The target is a DUF3293 domain-containing protein from Pseudomonadota. Its site is a mostly helical surface where a hydrophobic patch lies among charged side chains, with loops along one edge. The binder is a 114-residue nanobody.

Target sequence: MTQTEIPPDKISAYLATDYRAGGGPDALVMRIGQHSPELLSLYQNTGSNCALFITAFNPLGQKRDDAANEAAHARLEEGLRAVTYHLIEGEGADAAGKWPAERSYLALGIDADVARELGRLFEQDAVVWIGKDAVPQLLLLR

Starting nanobody: QVQLQESGGGLVQAGGSLRLSCAASGSLSRTYAMGWYRQAPGKQREFVAISLERANLYAGSVKGRFTISRDNAKNTVYLQMNSLEPEDTAVYYCNVYQRLQDYWGQGTQVTVSA

Backbone model:
């Protein structure tokens, strides 16, 4: 059993989240533990074999005002564009619509160790990382 | 809060080398990133390199020529710049990112003559 400081109800929320990348009807929609053929195709088209899905919204799970969240979102974009050529805006959303969507990025070519460090740097409880099998996994940072 | 002290800039001929250093002091978090940005005249500040806890990341334009290293005991980051080109001429700024805030040094001039 994995030891974590993150409450079980928050872990359940992560598992129930739709992780969307891109806009419109062609957006990727990913879920933890489920193979994504669309992401696998994106890997092939970009020459990537891993990806990070990350938000800067509501660090440490604490609700913040919209201006603070948008500033953090912009800073995250700046940081990610420094380290990947393939950055796609997205959002994490409750499939049942119970929680406001959190603006996010899907960054290709970020290995798991860098993904953990970026998540901690932006004070997130967890990030989603996807390896070469295109099955999203939850990385708990606390 | 955080104070940054840079050193090592100067004038060098193309093909030469310089080593920049930056020491951080003050209220450092357990988790922080240190790195280098640069700004050439008339251009926006751009990323050069960053040192995370276990990884070093580079802008594509400097990869293979520049090496960042970090001495955590001294909270100091170094940028070894080899094979310098005139296009590397800029003010180089040390950066610390922690607790969702940026901290910047005063900058040190690097000038690469043809």

Every structure here, and every verdict on whether an edit strengthens, weakens or preserves binding, comes from computation rather than measurement. Numbering is sequential along each chain and follows no antibody scheme. Each design is made from, and compared with, the best one so far, called the parent.

## Design 1: R54I

Arg54 in the binder's CDR2 makes a backbone hydrogen bond to target Glu117. If R54I is engineered into this binder, the target is predicted to find it a far looser partner. No reliable pose emerges, and the parent stays. A backbone bond does not require arginine, so this contact alone does not explain the loss.

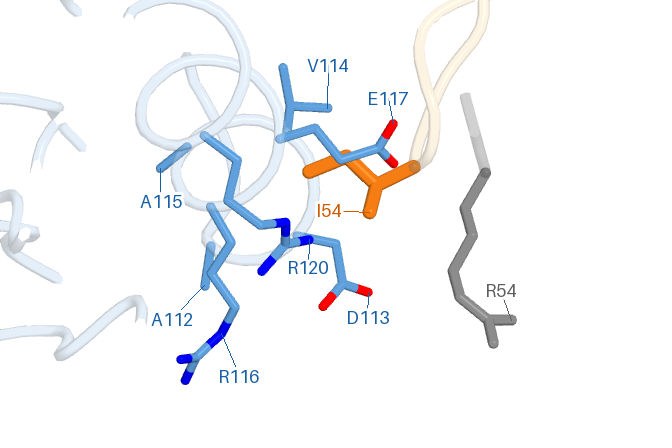
R54I laid onto the parent's pose, with the old side chain gray, the new one orange, and target residues including Arg116, Glu117 and Arg120 blue. These views use one predicted model apiece and draw its polar contacts as dashes; the discussion ignores those that don't recur across predictions.

## Design 2: A33S and Y97W

Ala33 in CDR1 touches target Leu121, while Tyr97 in CDR3 rests against target Arg75, Leu121 and Phe122. A33S and Y97W are evaluated together, and the computed call is strongly unfavorable. The binder cannot be placed with confidence, and the pair is dropped. Tryptophan may be too bulky here, though this design alone cannot separate the edits.

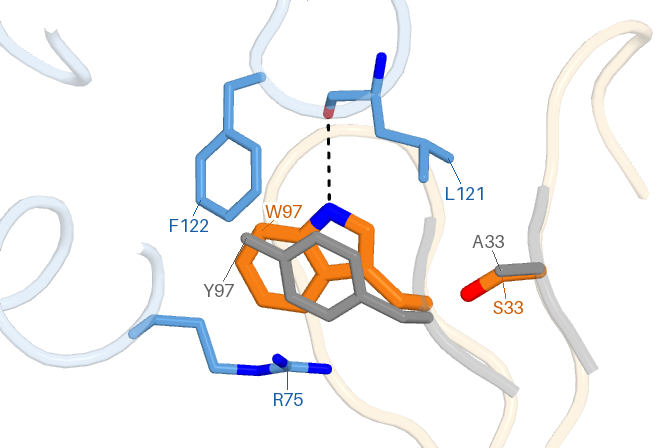
Y97W and A33S beside target Arg75, Leu121 and Phe122.

## Design 3: R99K

Arg99 in CDR3 only grazes target Glu123. The predicted binding call for R99K is essentially no change, so the parent is retained. Lysine brushes the same glutamate just as lightly, and one long, positive side chain probably serves as well as another at this margin.

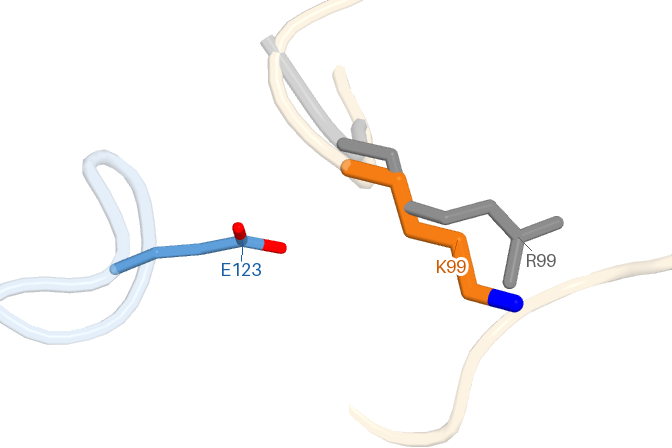
R99K near target Glu123.

## Design 4: L52S and Y97E

Leu52 in CDR2 leans on target Glu117, and binder Tyr97 covers target Arg75, Leu121 and Phe122. Swapping in L52S and Y97E is expected to leave a much weaker binder. There is no trustworthy pose, and neither edit is kept. Both trade packing surface for polarity, and although glutamate could pair with Arg75, burying its charge against leucine and phenylalanine would likely be costly.

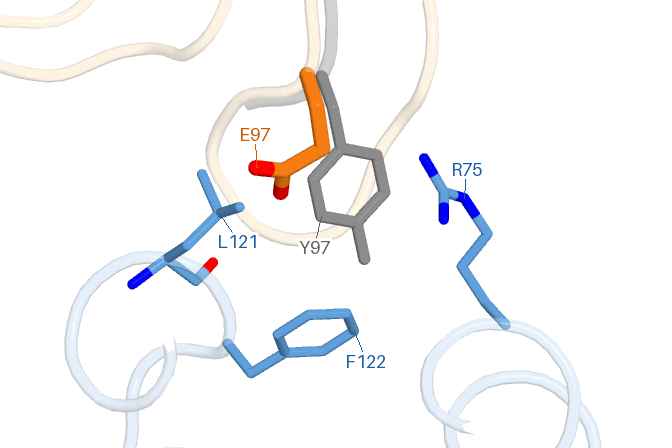
Y97E laid onto the parent's pose, with target Arg75, Leu121 and Phe122.

## Design 5: A33S and Y97F

Binder Ala33 and Tyr97 both meet target Leu121, with the tyrosine also reaching Arg75 and Phe122. The computed verdict on A33S with Y97F is that the pair seems to help binding, and this design becomes the parent.

Ser33 and Phe97 keep the same neighbors. Elsewhere, binder Glu53 gains a salt bridge to target Arg120, and binder Leu100 loses touch with target Glu123. Because Design 2 also carries A33S, the difference between the two comes down to phenylalanine versus tryptophan. A compact ring without a hydroxyl plausibly suits this hydrophobic patch, but the gain over the old parent could come from either edit or both.

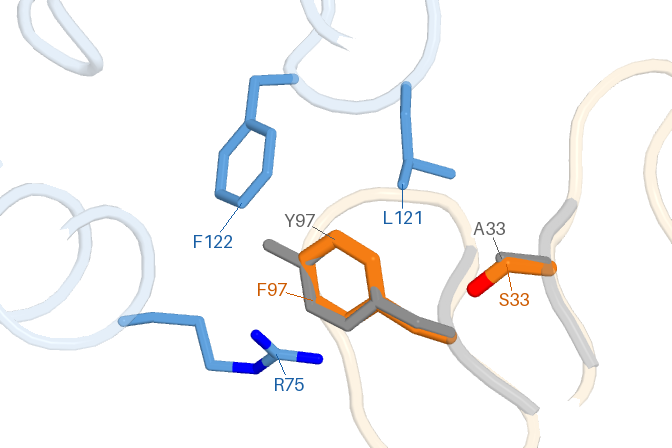
Y97F and A33S against target Arg75, Leu121 and Phe122.

## Design 6: L100W

Leu100 in CDR3 contacts target Pro59 and Phe122. With L100W built in, the target is predicted to find the nanobody a tighter partner, and the edit carries forward.

Trp100 keeps both contacts, adds target Ala56, Ala72, Arg75 and Glu123, and hydrogen-bonds to that glutamate. Binder Leu52 also picks up target Leu118. The broad indole appears to fill space between helix and loops that leucine leaves open, while offering a hydrogen-bond donor that leucine lacks.

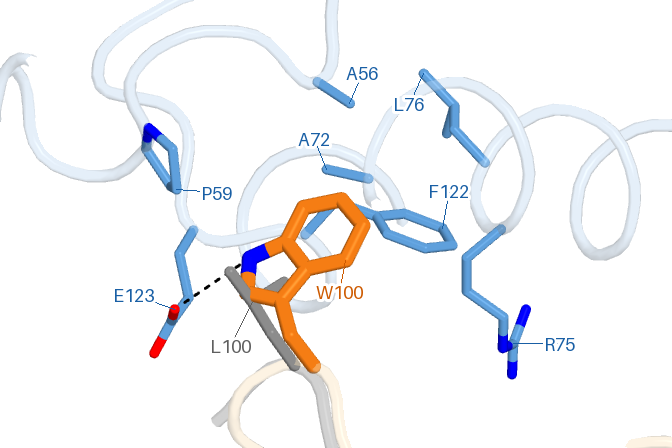
L100W among target Ala56, Pro59, Ala72, Arg75, Phe122 and Glu123.

## Design 7: L52F and R54M

Binder Leu52 now lies against target Glu117 and Leu118, and binder Arg54 has its backbone bond to Glu117. When L52F and R54M are assessed, the prediction is sharply unfavorable. The model settles on no dependable pose, and the parent stands. A rigid ring may crowd the helix, or losing Arg54 may hurt as it does in Design 1.

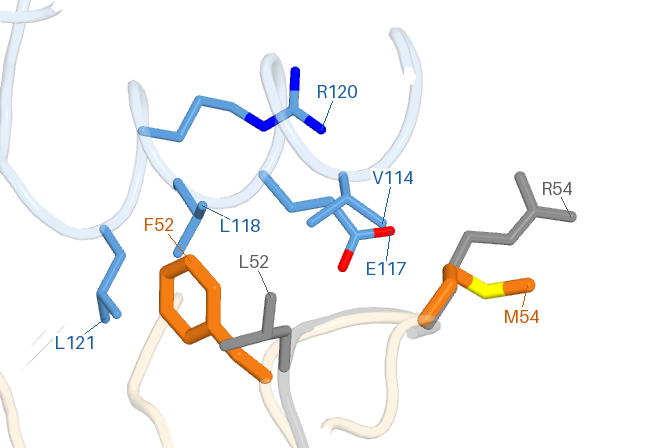
L52F and R54M laid onto the parent's pose, near target Glu117, Leu118 and Leu121.

## Design 8: W100R

Binder Trp100 sits among target Ala56, Pro59, Ala72, Arg75, Phe122 and Glu123. The modelled binding call for W100R is a large loss, so tryptophan stays. The variant has no convincing pose. Arginine is long and could pair with Glu123, but it probably cannot replace a broad ring in a largely nonpolar pocket bordered by the target's own Arg75.

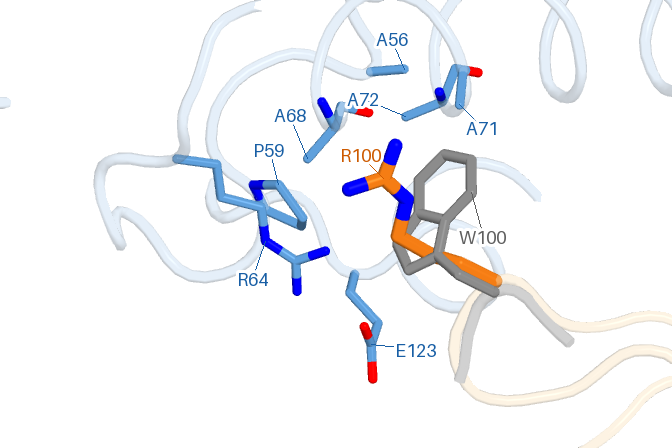
W100R laid onto the parent's pose, near target Ala56, Pro59, Arg64, Ala72 and Glu123.

## Design 9: S33D and W100F

Binder Ser33 touches target Leu121, while binder Trp100 fills its pocket and bonds to target Glu123. Introducing S33D and W100F is predicted to weaken binding greatly. No secure placement is found, and both are discarded. Aspartate would press a charge against leucine, and phenylalanine gives up some of the indole's reach along with its donor. Either could be responsible.

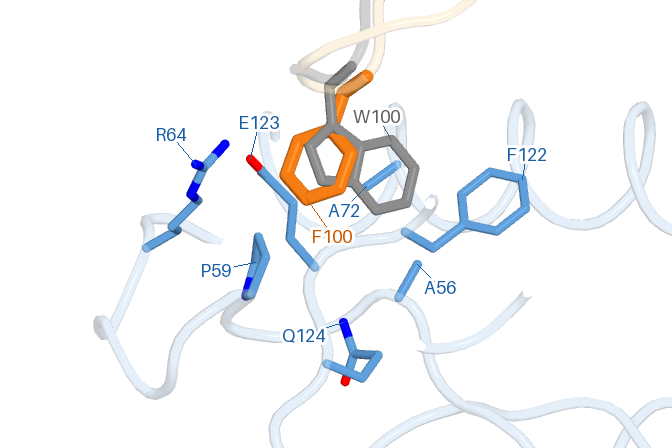
W100F laid onto the parent's pose, near target Pro59, Ala72, Phe122 and Glu123.

## Design 10: E53W and D102W

Binder Glu53 touches target Glu117, makes a backbone hydrogen bond to it, and pairs with target Arg120. Binder Asp102 forms a salt bridge with target Arg75. In the model, E53W with D102W seems to hurt binding badly, and the parent is kept.

The nanobody adopts a different pose. Trp53 lands on target Arg75, Glu78, Gly79, Leu121 and Phe122. Trp102 meets target Arg81, Ala82, Val83 and Tyr85, and bonds to the Arg81 backbone. New contacts need not mean a better interface, and the lost salt bridges may have helped orient the binder.

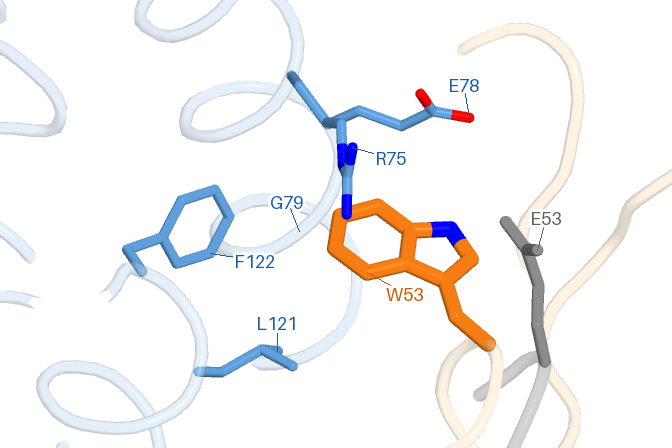
E53W with the parent laid onto the variant's pose, near target Arg75, Glu78, Leu121 and Phe122.

## Design 11: L52A

Binder Leu52 spans target Glu117 and Leu118. Trimming it with L52A is expected to give the target a far looser partner. No clear pose results, and leucine remains. This lone edit suggests that the leucine's packing matters, since a methyl group would probably fall short of the helix.

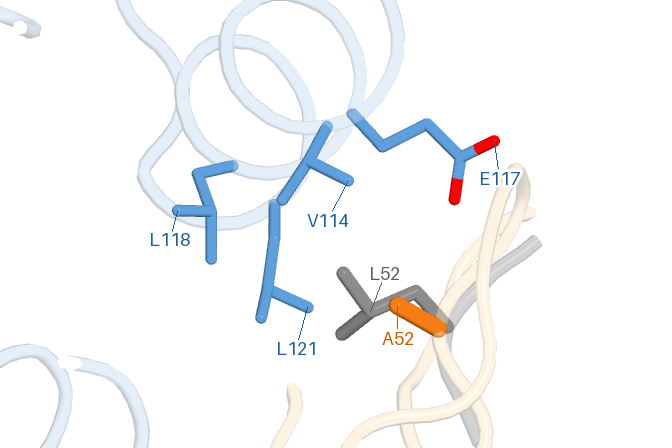
L52A laid onto the parent's pose, with target Val114, Glu117, Leu118 and Leu121.

## Design 12: Y32S and D102E

Tyr32 in CDR1 skims target Leu121, and binder Asp102 pairs with target Arg75. Y32S and D102E are evaluated jointly, and the computed call is heavily unfavorable. The pose is uncertain, and neither edit is adopted. Glutamate keeps the charge but may overshoot the salt bridge, or Tyr32 may support the binder's own loops. The contacts do not settle which.

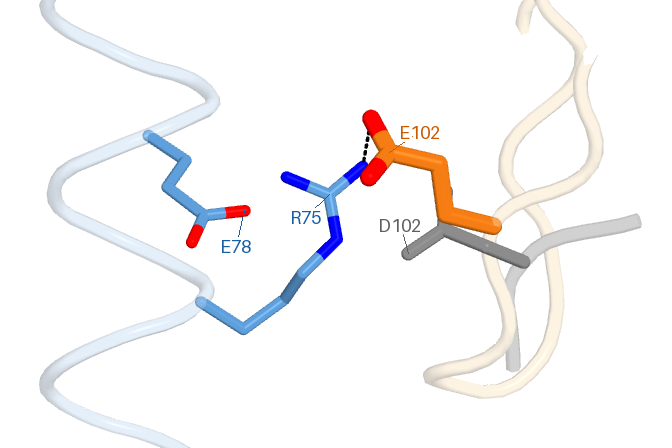
D102E beside target Arg75 and Glu78.

## Design 13: A55S and L57W

In CDR2, Ala55 makes a backbone hydrogen bond to target Glu117, and Leu57 touches target Val83. The predicted binding call for A55S with L57W is a gain, and both join the parent.

Ser55 hydrogen-bonds to Glu117, while Trp57 keeps Val83 and extends to target Val114. A small hydroxyl suits a carboxylate and a wide ring can bridge two valines, so both edits may contribute, though neither is tested alone.

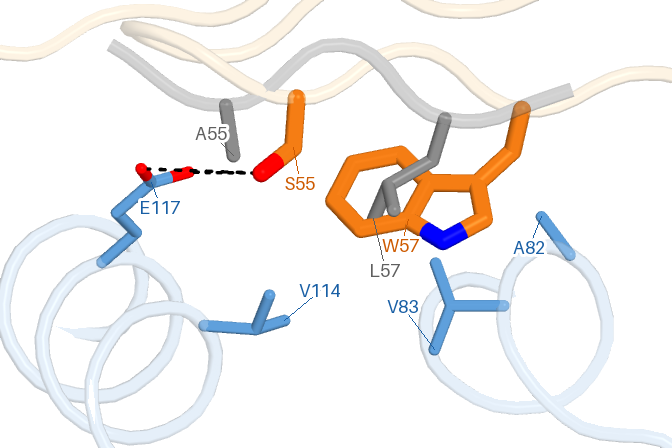
L57W and A55S with target Ala82, Val83, Val114 and Glu117.

## Design 14: L52I and F97L

Binder Leu52 now touches target Glu117, Leu118 and Leu121, and binder Phe97 lies on target Arg75, Leu121 and Phe122. Swapping in L52I and F97L is predicted to leave a much weaker binder, so the parent holds.

Ile52 loses Leu118, while Leu97 keeps the ring's neighbors. Binder Trp100 trades target Pro59 for Leu76, and binder Asp102 adds packing against Arg75. These modest shifts do not fully explain so large a drop, but they suggest that shape matters as well as hydrophobicity.

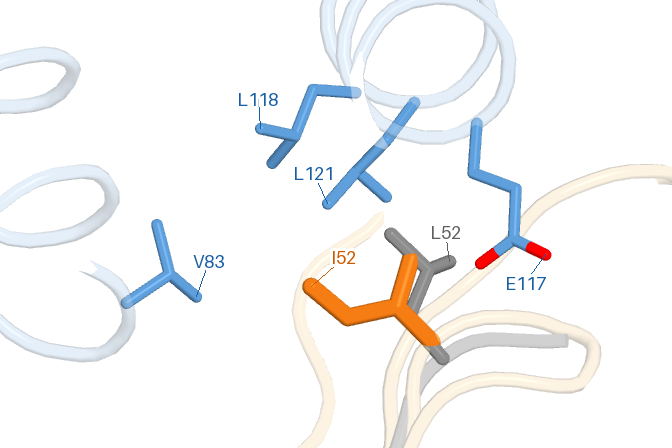
L52I near target Val83, Glu117, Leu118 and Leu121.

## Design 15: L52E and F97L

Binder Leu52 again starts against target Glu117, Leu118 and Leu121, and binder Phe97 against Arg75, Leu121 and Phe122. By computation, L52E with F97L seems to hurt binding severely. No credible pose appears, and the parent is unchanged. Glu52 would face a like charge and two leucines, probably a poor match, although losing the Phe97 ring may also contribute.

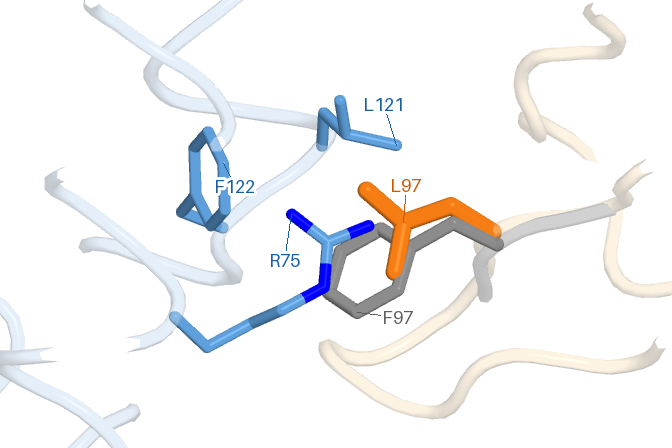
F97L laid onto the parent's pose, with target Arg75, Leu121 and Phe122.

## What this target wants

The best design overall is Design 13, which carries A33S, A55S, L57W, Y97F and L100W. It is predicted to bind far better than the starting nanobody, with a confidently modelled interface.

Final sequence: QVQLQESGGGLVQAGGSLRLSCAASGSLSRTYSMGWYRQAPGKQREFVAISLERSNWYAGSVKGRFTISRDNAKNTVYLQMNSLEPEDTAVYYCNVFQRWQDYWGQGTQVTVSA

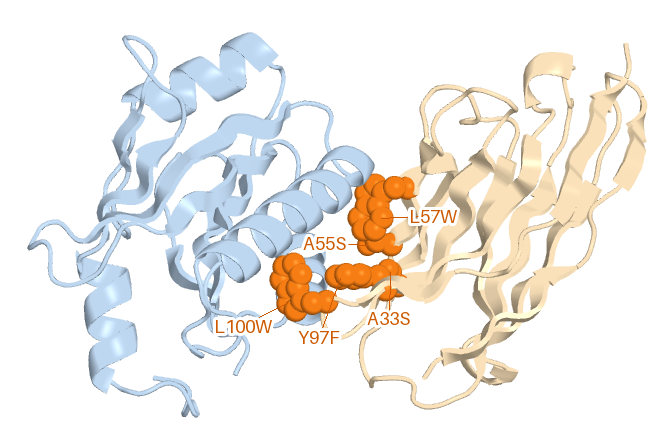
The whole final complex, with the target pale blue, the binder pale orange, and side chains that differ from the start as orange spheres.

The predictions favor closely fitted hydrophobic side chains around target Leu118, Leu121 and Phe122. On the binder, that means leucine at 52, phenylalanine at 97 and tryptophan at 100, whose hydrogen bond in the final model goes to the Phe122 backbone. Serine at 55 and tryptophan at 57 are favored as a pair, facing target Glu117 and the two valines respectively. Small, uncharged Ser33 joins binder Thr31 against target Leu121, and framework Phe47 rests on target Ala82.

Around this core, the predictions favor keeping binder Glu53 and Asp102 opposite target Arg120 and Arg75. They also favor retaining binder Arg54, while position 99 accepts lysine or arginine. They argue against shrinking Leu52, enlarging Phe97 to tryptophan or replacing Trp100 with arginine. Less certainly, since the evidence comes from paired edits, they also warn against acids at 33, 52 or 97, bulky rings in place of the salt bridges, and assuming that a conservative swap in the core is harmless.